Interviewer: The site on epoxyqueuosine reductase QueH, from a Lentisphaerota bacterium, mixes charged side chains with nonpolar patches across helices and a loop. How can a minibinder satisfy both?

The target is: MHRASRRLLLHVCCGPCATASLERLKALGEVTLFFSNANLYPPAEYARRLDAVRRLAAHCDCALVEDTCDHDAWRAWIAGLEDEPERGERCRRCFAYSLRRAAQYAAENGFSGLTTTLTISPHKRSADILAIGQSLSPEFLDIDFKTADGFRRSLELSREYGLYRQDYCGCEFSLADRDRRHAARKA

The starting binder is: MPRHWSAKDRRRFQRILDLGAFVAGPDSPKYREFRDAAYRVAERMSDPDEALREVARLLLRALN

Designer: We can compare each design with the incumbent, the best so far. All structures and outcomes here are computed, not measured. Substituted residues are the binder's, and the partners they touch are the target's.

Interviewer: Take Arg53 to Phe with Ala56 to Arg. Arg53 rests on target Pro138 and pairs with Glu139, while Ala56 grazes Ser135, Leu136 and Pro138.

Designer: This is a poorer predicted binder. Arg56 hydrogen-bonds to the Gln134 backbone and meets Ser135, Ser137 and Pro138. Phe53 keeps Pro138 but loses the salt bridge, which may outweigh those gains.

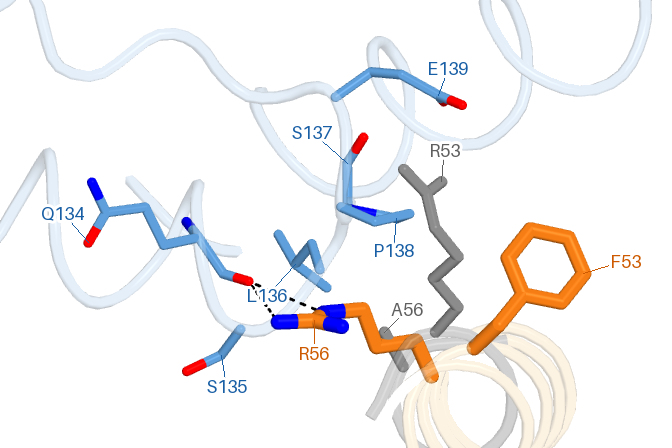
Arg53 to Phe and Ala56 to Arg near Gln134 through Glu139, with old side chains gray, new ones orange and target residues blue. Each close-up shows one of several predicted models, with close polar atoms joined by dashes; the discussion ignores those that don't recur across predictions.

Interviewer: What about Leu60 to Phe with Leu63 to Ile? Leu60 lies against Arg100 and Ala103, and Leu63 brushes Trp77, Arg100 and Leu136.

Designer: The calculation strongly disfavors it and finds no reliable placement. A bulkier ring or branching near the backbone may fit badly.

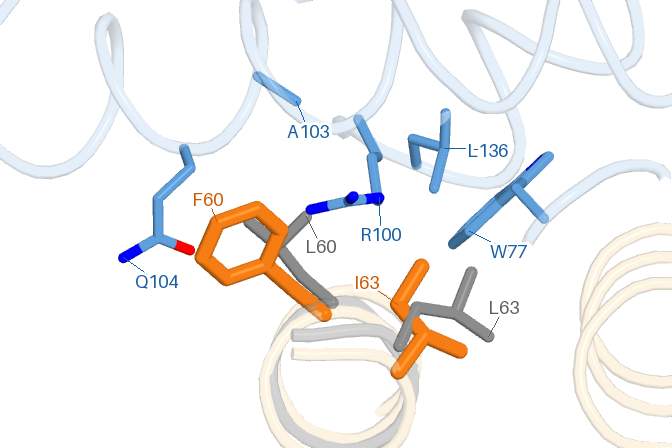
Leu60 to Phe and Leu63 to Ile near target Trp77, Arg100 and Ala103.

Interviewer: And Phe22 to Asp with Leu63 to Gln? Phe22 lies along Glu89, Arg92 and Arg93, with a backbone hydrogen bond to Arg93, while Leu63 has only those light contacts.

Designer: It is computed to be very unfavorable, with no dependable complex. Aspartate might seem suited to arginines, but their flat tips and hydrocarbon stems may prefer a ring.

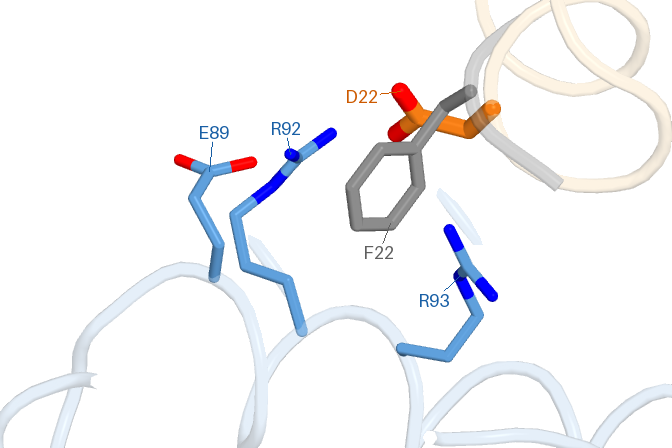
Phe22 to Asp beside target Glu89, Arg92 and Arg93.

Interviewer: Consider Arg15 to Tyr with Arg53 to Tyr. Arg15 skims Ala131, Gln134 and Ser135, and Arg53 pairs with Glu139.

Designer: Predicted binding is much poorer and the placement uncertain. Tyrosine cannot replace the salt bridge, though either substitution could be responsible.

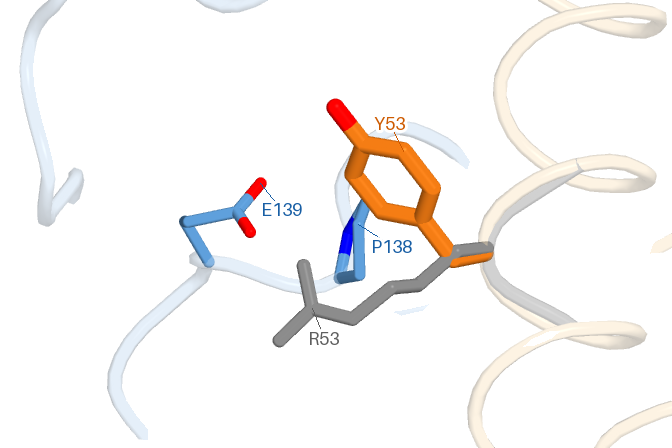
Arg53 to Tyr beside target Pro138 and Glu139.

Interviewer: What about Val23 to Leu with Ala56 to Tyr? Val23 touches Trp77, and Ala56 scarcely reaches the stretch around Leu136.

Designer: The calculation favors this pair, and it becomes the incumbent. Leu23 keeps Trp77 and adds Arg93 and Ala96, with a backbone hydrogen bond to Arg93. Tyr56 covers Ser135 through Pro138 and hydrogen-bonds to the Gln134 backbone. Elsewhere, binder Leu63 gains a backbone hydrogen bond to Arg100, while binder Ile16 leaves Ser135. Both larger side chains plausibly fill unused space.

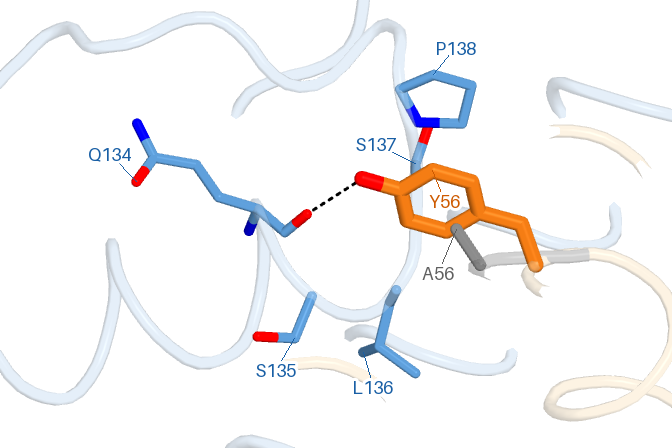
Ala56 to Tyr beside target Gln134 through Pro138.

Interviewer: From there, take Tyr56 to Phe with Leu59 to Tyr. Tyr56 bonds to Gln134, and Leu59 now only grazes Ser135 and Leu136.

Designer: That is strongly disfavored, with no trustworthy bound model. Phenylalanine lacks the hydrogen-bonding hydroxyl, and Tyr59 may crowd the interface.

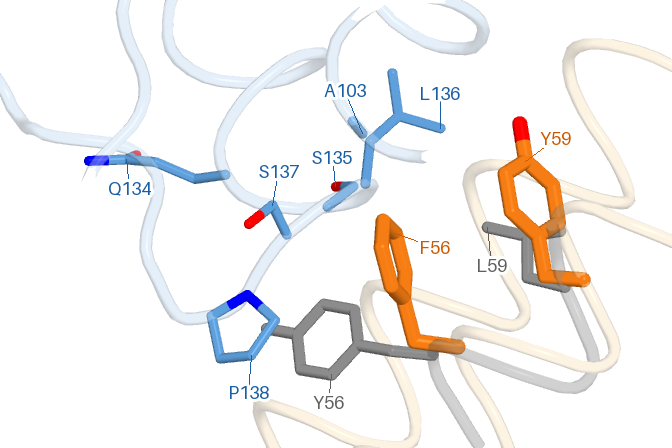
Tyr56 to Phe and Leu59 to Tyr near target Ala103 and Gln134 through Pro138.

Interviewer: And Arg53 to Ile with Leu59 to Ile, changing the partner of Glu139 and that light contact with Ser135 and Leu136?

Designer: It is a far poorer predicted binder, without a clear orientation. Losing the salt bridge is again a possible cause, and isoleucine also suits helices less well than leucine.

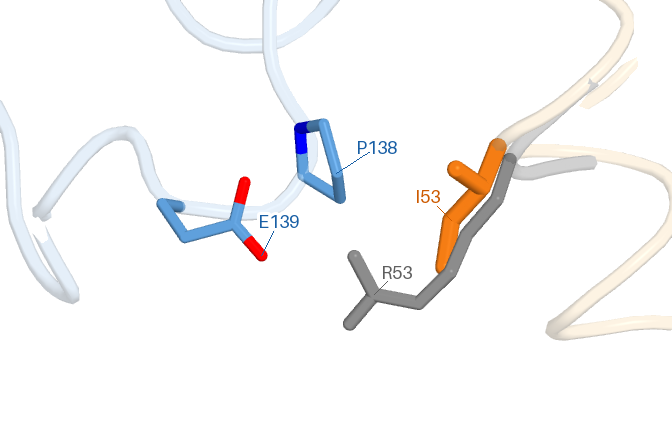
Arg53 to Ile beside target Pro138 and Glu139.

Interviewer: Consider Leu23 to Ile with Asn64 to Gln. Leu23 touches Trp77, Arg93 and Ala96, and Asn64 hydrogen-bonds to Arg100.

Designer: The computed result is about neutral, so the incumbent stays. Ile23 keeps Trp77, Ala96 and the backbone bond, which may be enough. Gln64 merely brushes Arg100 and Gln104, while Arg100 loses its packing with binder Leu60 and its bond with Leu63, suggesting these matter little.

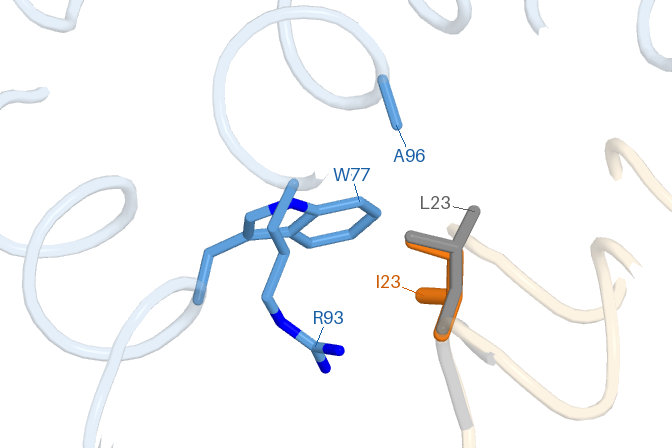
Leu23 to Ile beside target Trp77, Arg93 and Ala96.

Interviewer: What about Phe22 to Thr with Leu63 to Asp? Phe22 covers Glu89, Arg92 and Arg93, and Leu63 leans on Arg100.

Designer: The calculation heavily disfavors it and cannot place it reliably. An acid offered to Arg100 apparently fails to compensate for removing two large nonpolar side chains.

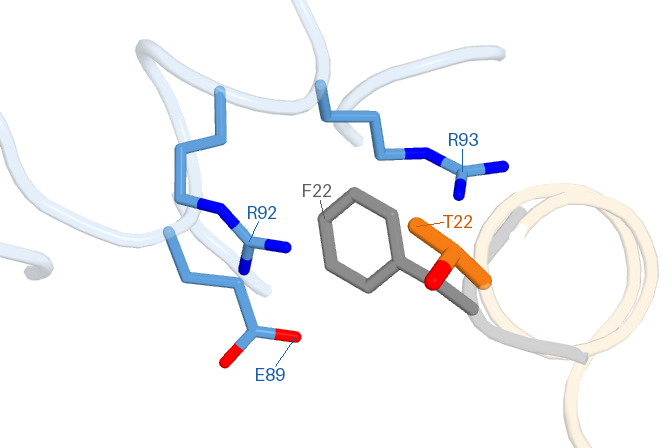
Phe22 to Thr beside target Glu89, Arg92 and Arg93.

Interviewer: Take Tyr56 to Gln with Leu59 to Trp. Tyr56 spans Gln134 through Pro138, and Leu59 skims Ser135 and Leu136.

Designer: This is computed to be highly unfavorable, and its geometry is unresolved. Losing the tyrosine ring may cost packing, while tryptophan may be too large.

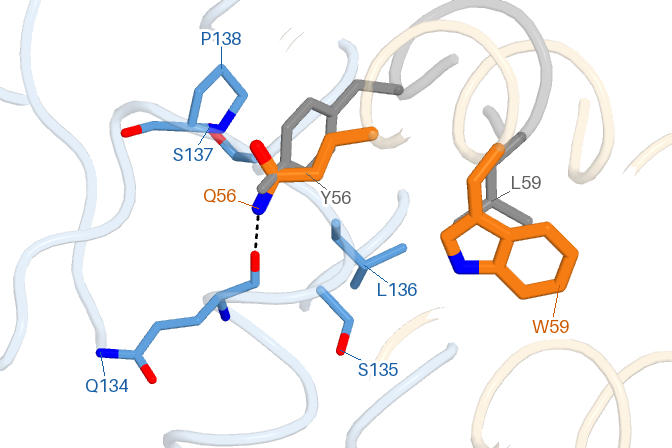
Tyr56 to Gln and Leu59 to Trp beside target Gln134 through Pro138.

Interviewer: And Leu19 to Ile with Leu23 to Arg? Leu19 sits against Ser135 and Leu136, and Leu23 against Trp77, Arg93 and Ala96.

Designer: Predicted binding is far poorer, with no settled arrangement. Arg23 would bring positive charge near target Arg93, and Ile19 could disturb the packing.

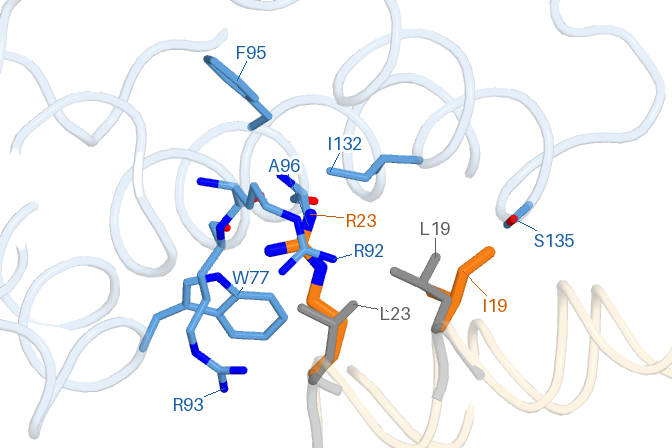
Leu19 to Ile and Leu23 to Arg near target Trp77, Arg93, Ile132 and Ser135.

Interviewer: Consider Phe22 to Leu with Leu23 to Val. Together the old residues cover Trp77, Glu89, Arg92, Arg93 and Ala96.

Designer: The calculation strongly disfavors the pair. Leu22 retains only the backbone bond to Arg93, and Val23 only Trp77. Although binder Leu63 also reaches Trp77, the smaller side chains probably leave too much uncovered.

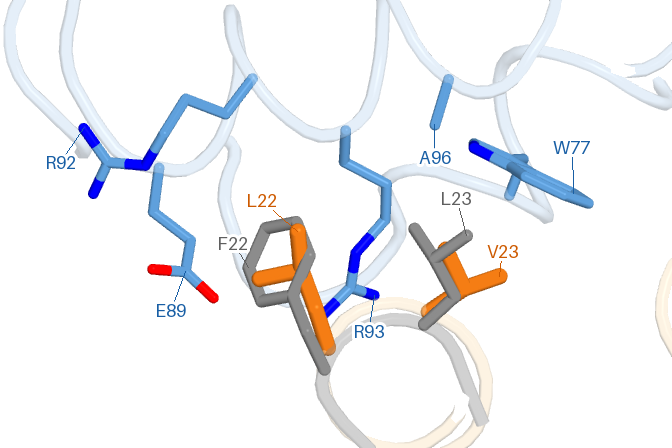
Phe22 to Leu and Leu23 to Val near target Trp77, Arg92 and Arg93.

Interviewer: What about Ala24 to Leu with Asn64 to Ser? Ala24 has no lasting target contact, and Asn64 bonds to Arg100.

Designer: It is a better predicted binder and becomes the incumbent. Neither new residue consistently touches the target, and Arg100 also loses its packing with binder Leu60 and its bond with Leu63. The contacts do not explain the gain.

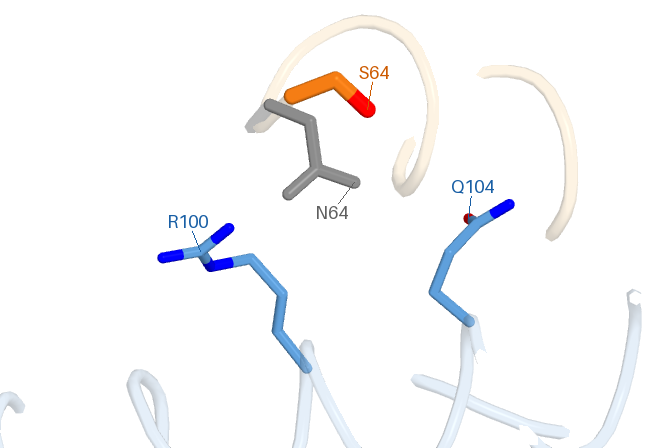
Asn64 to Ser near target Arg100 and Gln104.

Interviewer: From there, take Arg15 to Asn with Leu63 to Ile. Arg15 grazes Ser135, and Leu63 rests on Arg100.

Designer: That is computed to be very unfavorable, with no credible placement. Both designs containing Ile63 fare badly, which casts suspicion on its branching without isolating it.

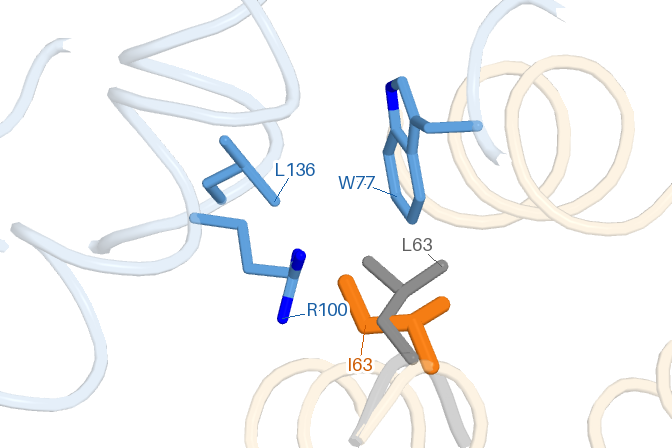
Leu63 to Ile near target Trp77, Arg100 and Leu136.

Interviewer: And Phe22 to His with Arg53 to Tyr? Phe22 meets Glu89, Arg92 and Arg93, while Arg53 meets Pro138 and Glu139.

Designer: It is a much poorer predicted binder whose position remains unclear. The smaller, more polar ring may pack less well, and Tyr53 offers Glu139 no countercharge.

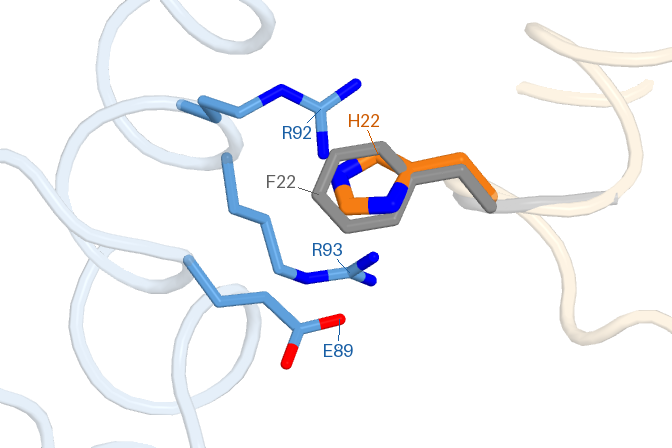
Phe22 to His beside target Glu89, Arg92 and Arg93.

Interviewer: Consider Arg15 to Asn with Tyr56 to Gln. Arg15 brushes Ser135, and Tyr56 spans Gln134 through Pro138.

Designer: The calculation disfavors it. Asn15 still brushes Ser135. Gln56 keeps the Gln134 bond and Leu136 through Pro138 but loses Ser135, suggesting that the ring contributes beyond the hydrogen bond.

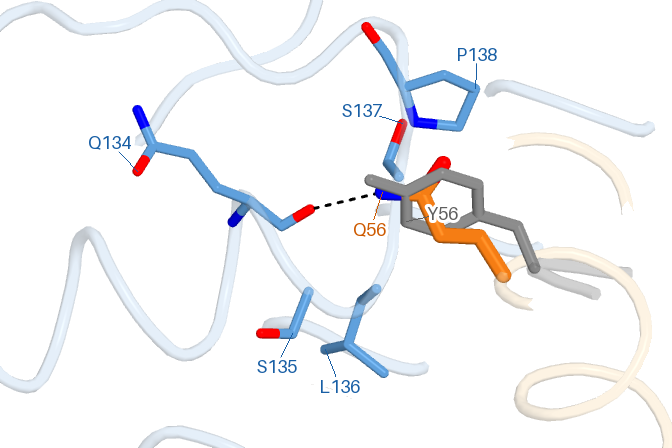
Tyr56 to Gln beside target Gln134 through Pro138.

Interviewer: Which design is best overall?

Designer: The one carrying Val23 to Leu, Ala24 to Leu, Ala56 to Tyr and Asn64 to Ser. It is a far better predicted binder than the start, with a confidently modelled interface.

Its sequence is: MPRHWSAKDRRRFQRILDLGAFLLGPDSPKYREFRDAAYRVAERMSDPDEALREVYRLLLRALS

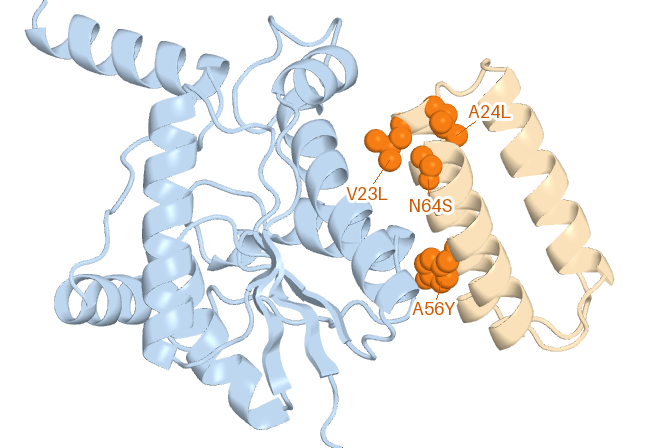
The final complex, with the target pale blue, the binder pale orange and substituted side chains as orange spheres.

Interviewer: What does this target want from a binder?

Designer: On the binder's first helix, the predictions favor Leu19 against Ile132, Ser135 and Leu136, a phenyl ring at 22 along Arg92 and Arg93, and leucine or perhaps isoleucine at 23 against Trp77 and Ala96. On the third, they favor positive Arg53 for Glu139, Tyr56 for both packing and a hydrogen bond, and leucines at 60 and 63 for Ala103 and Arg100.

Because the substitutions come in pairs, individual preferences remain inferences. Still, the predictions argue against smaller or polar residues at 22, positive charge at 23, uncharged residues at 53, bulky rings at 59 or 60, and replacing Leu63.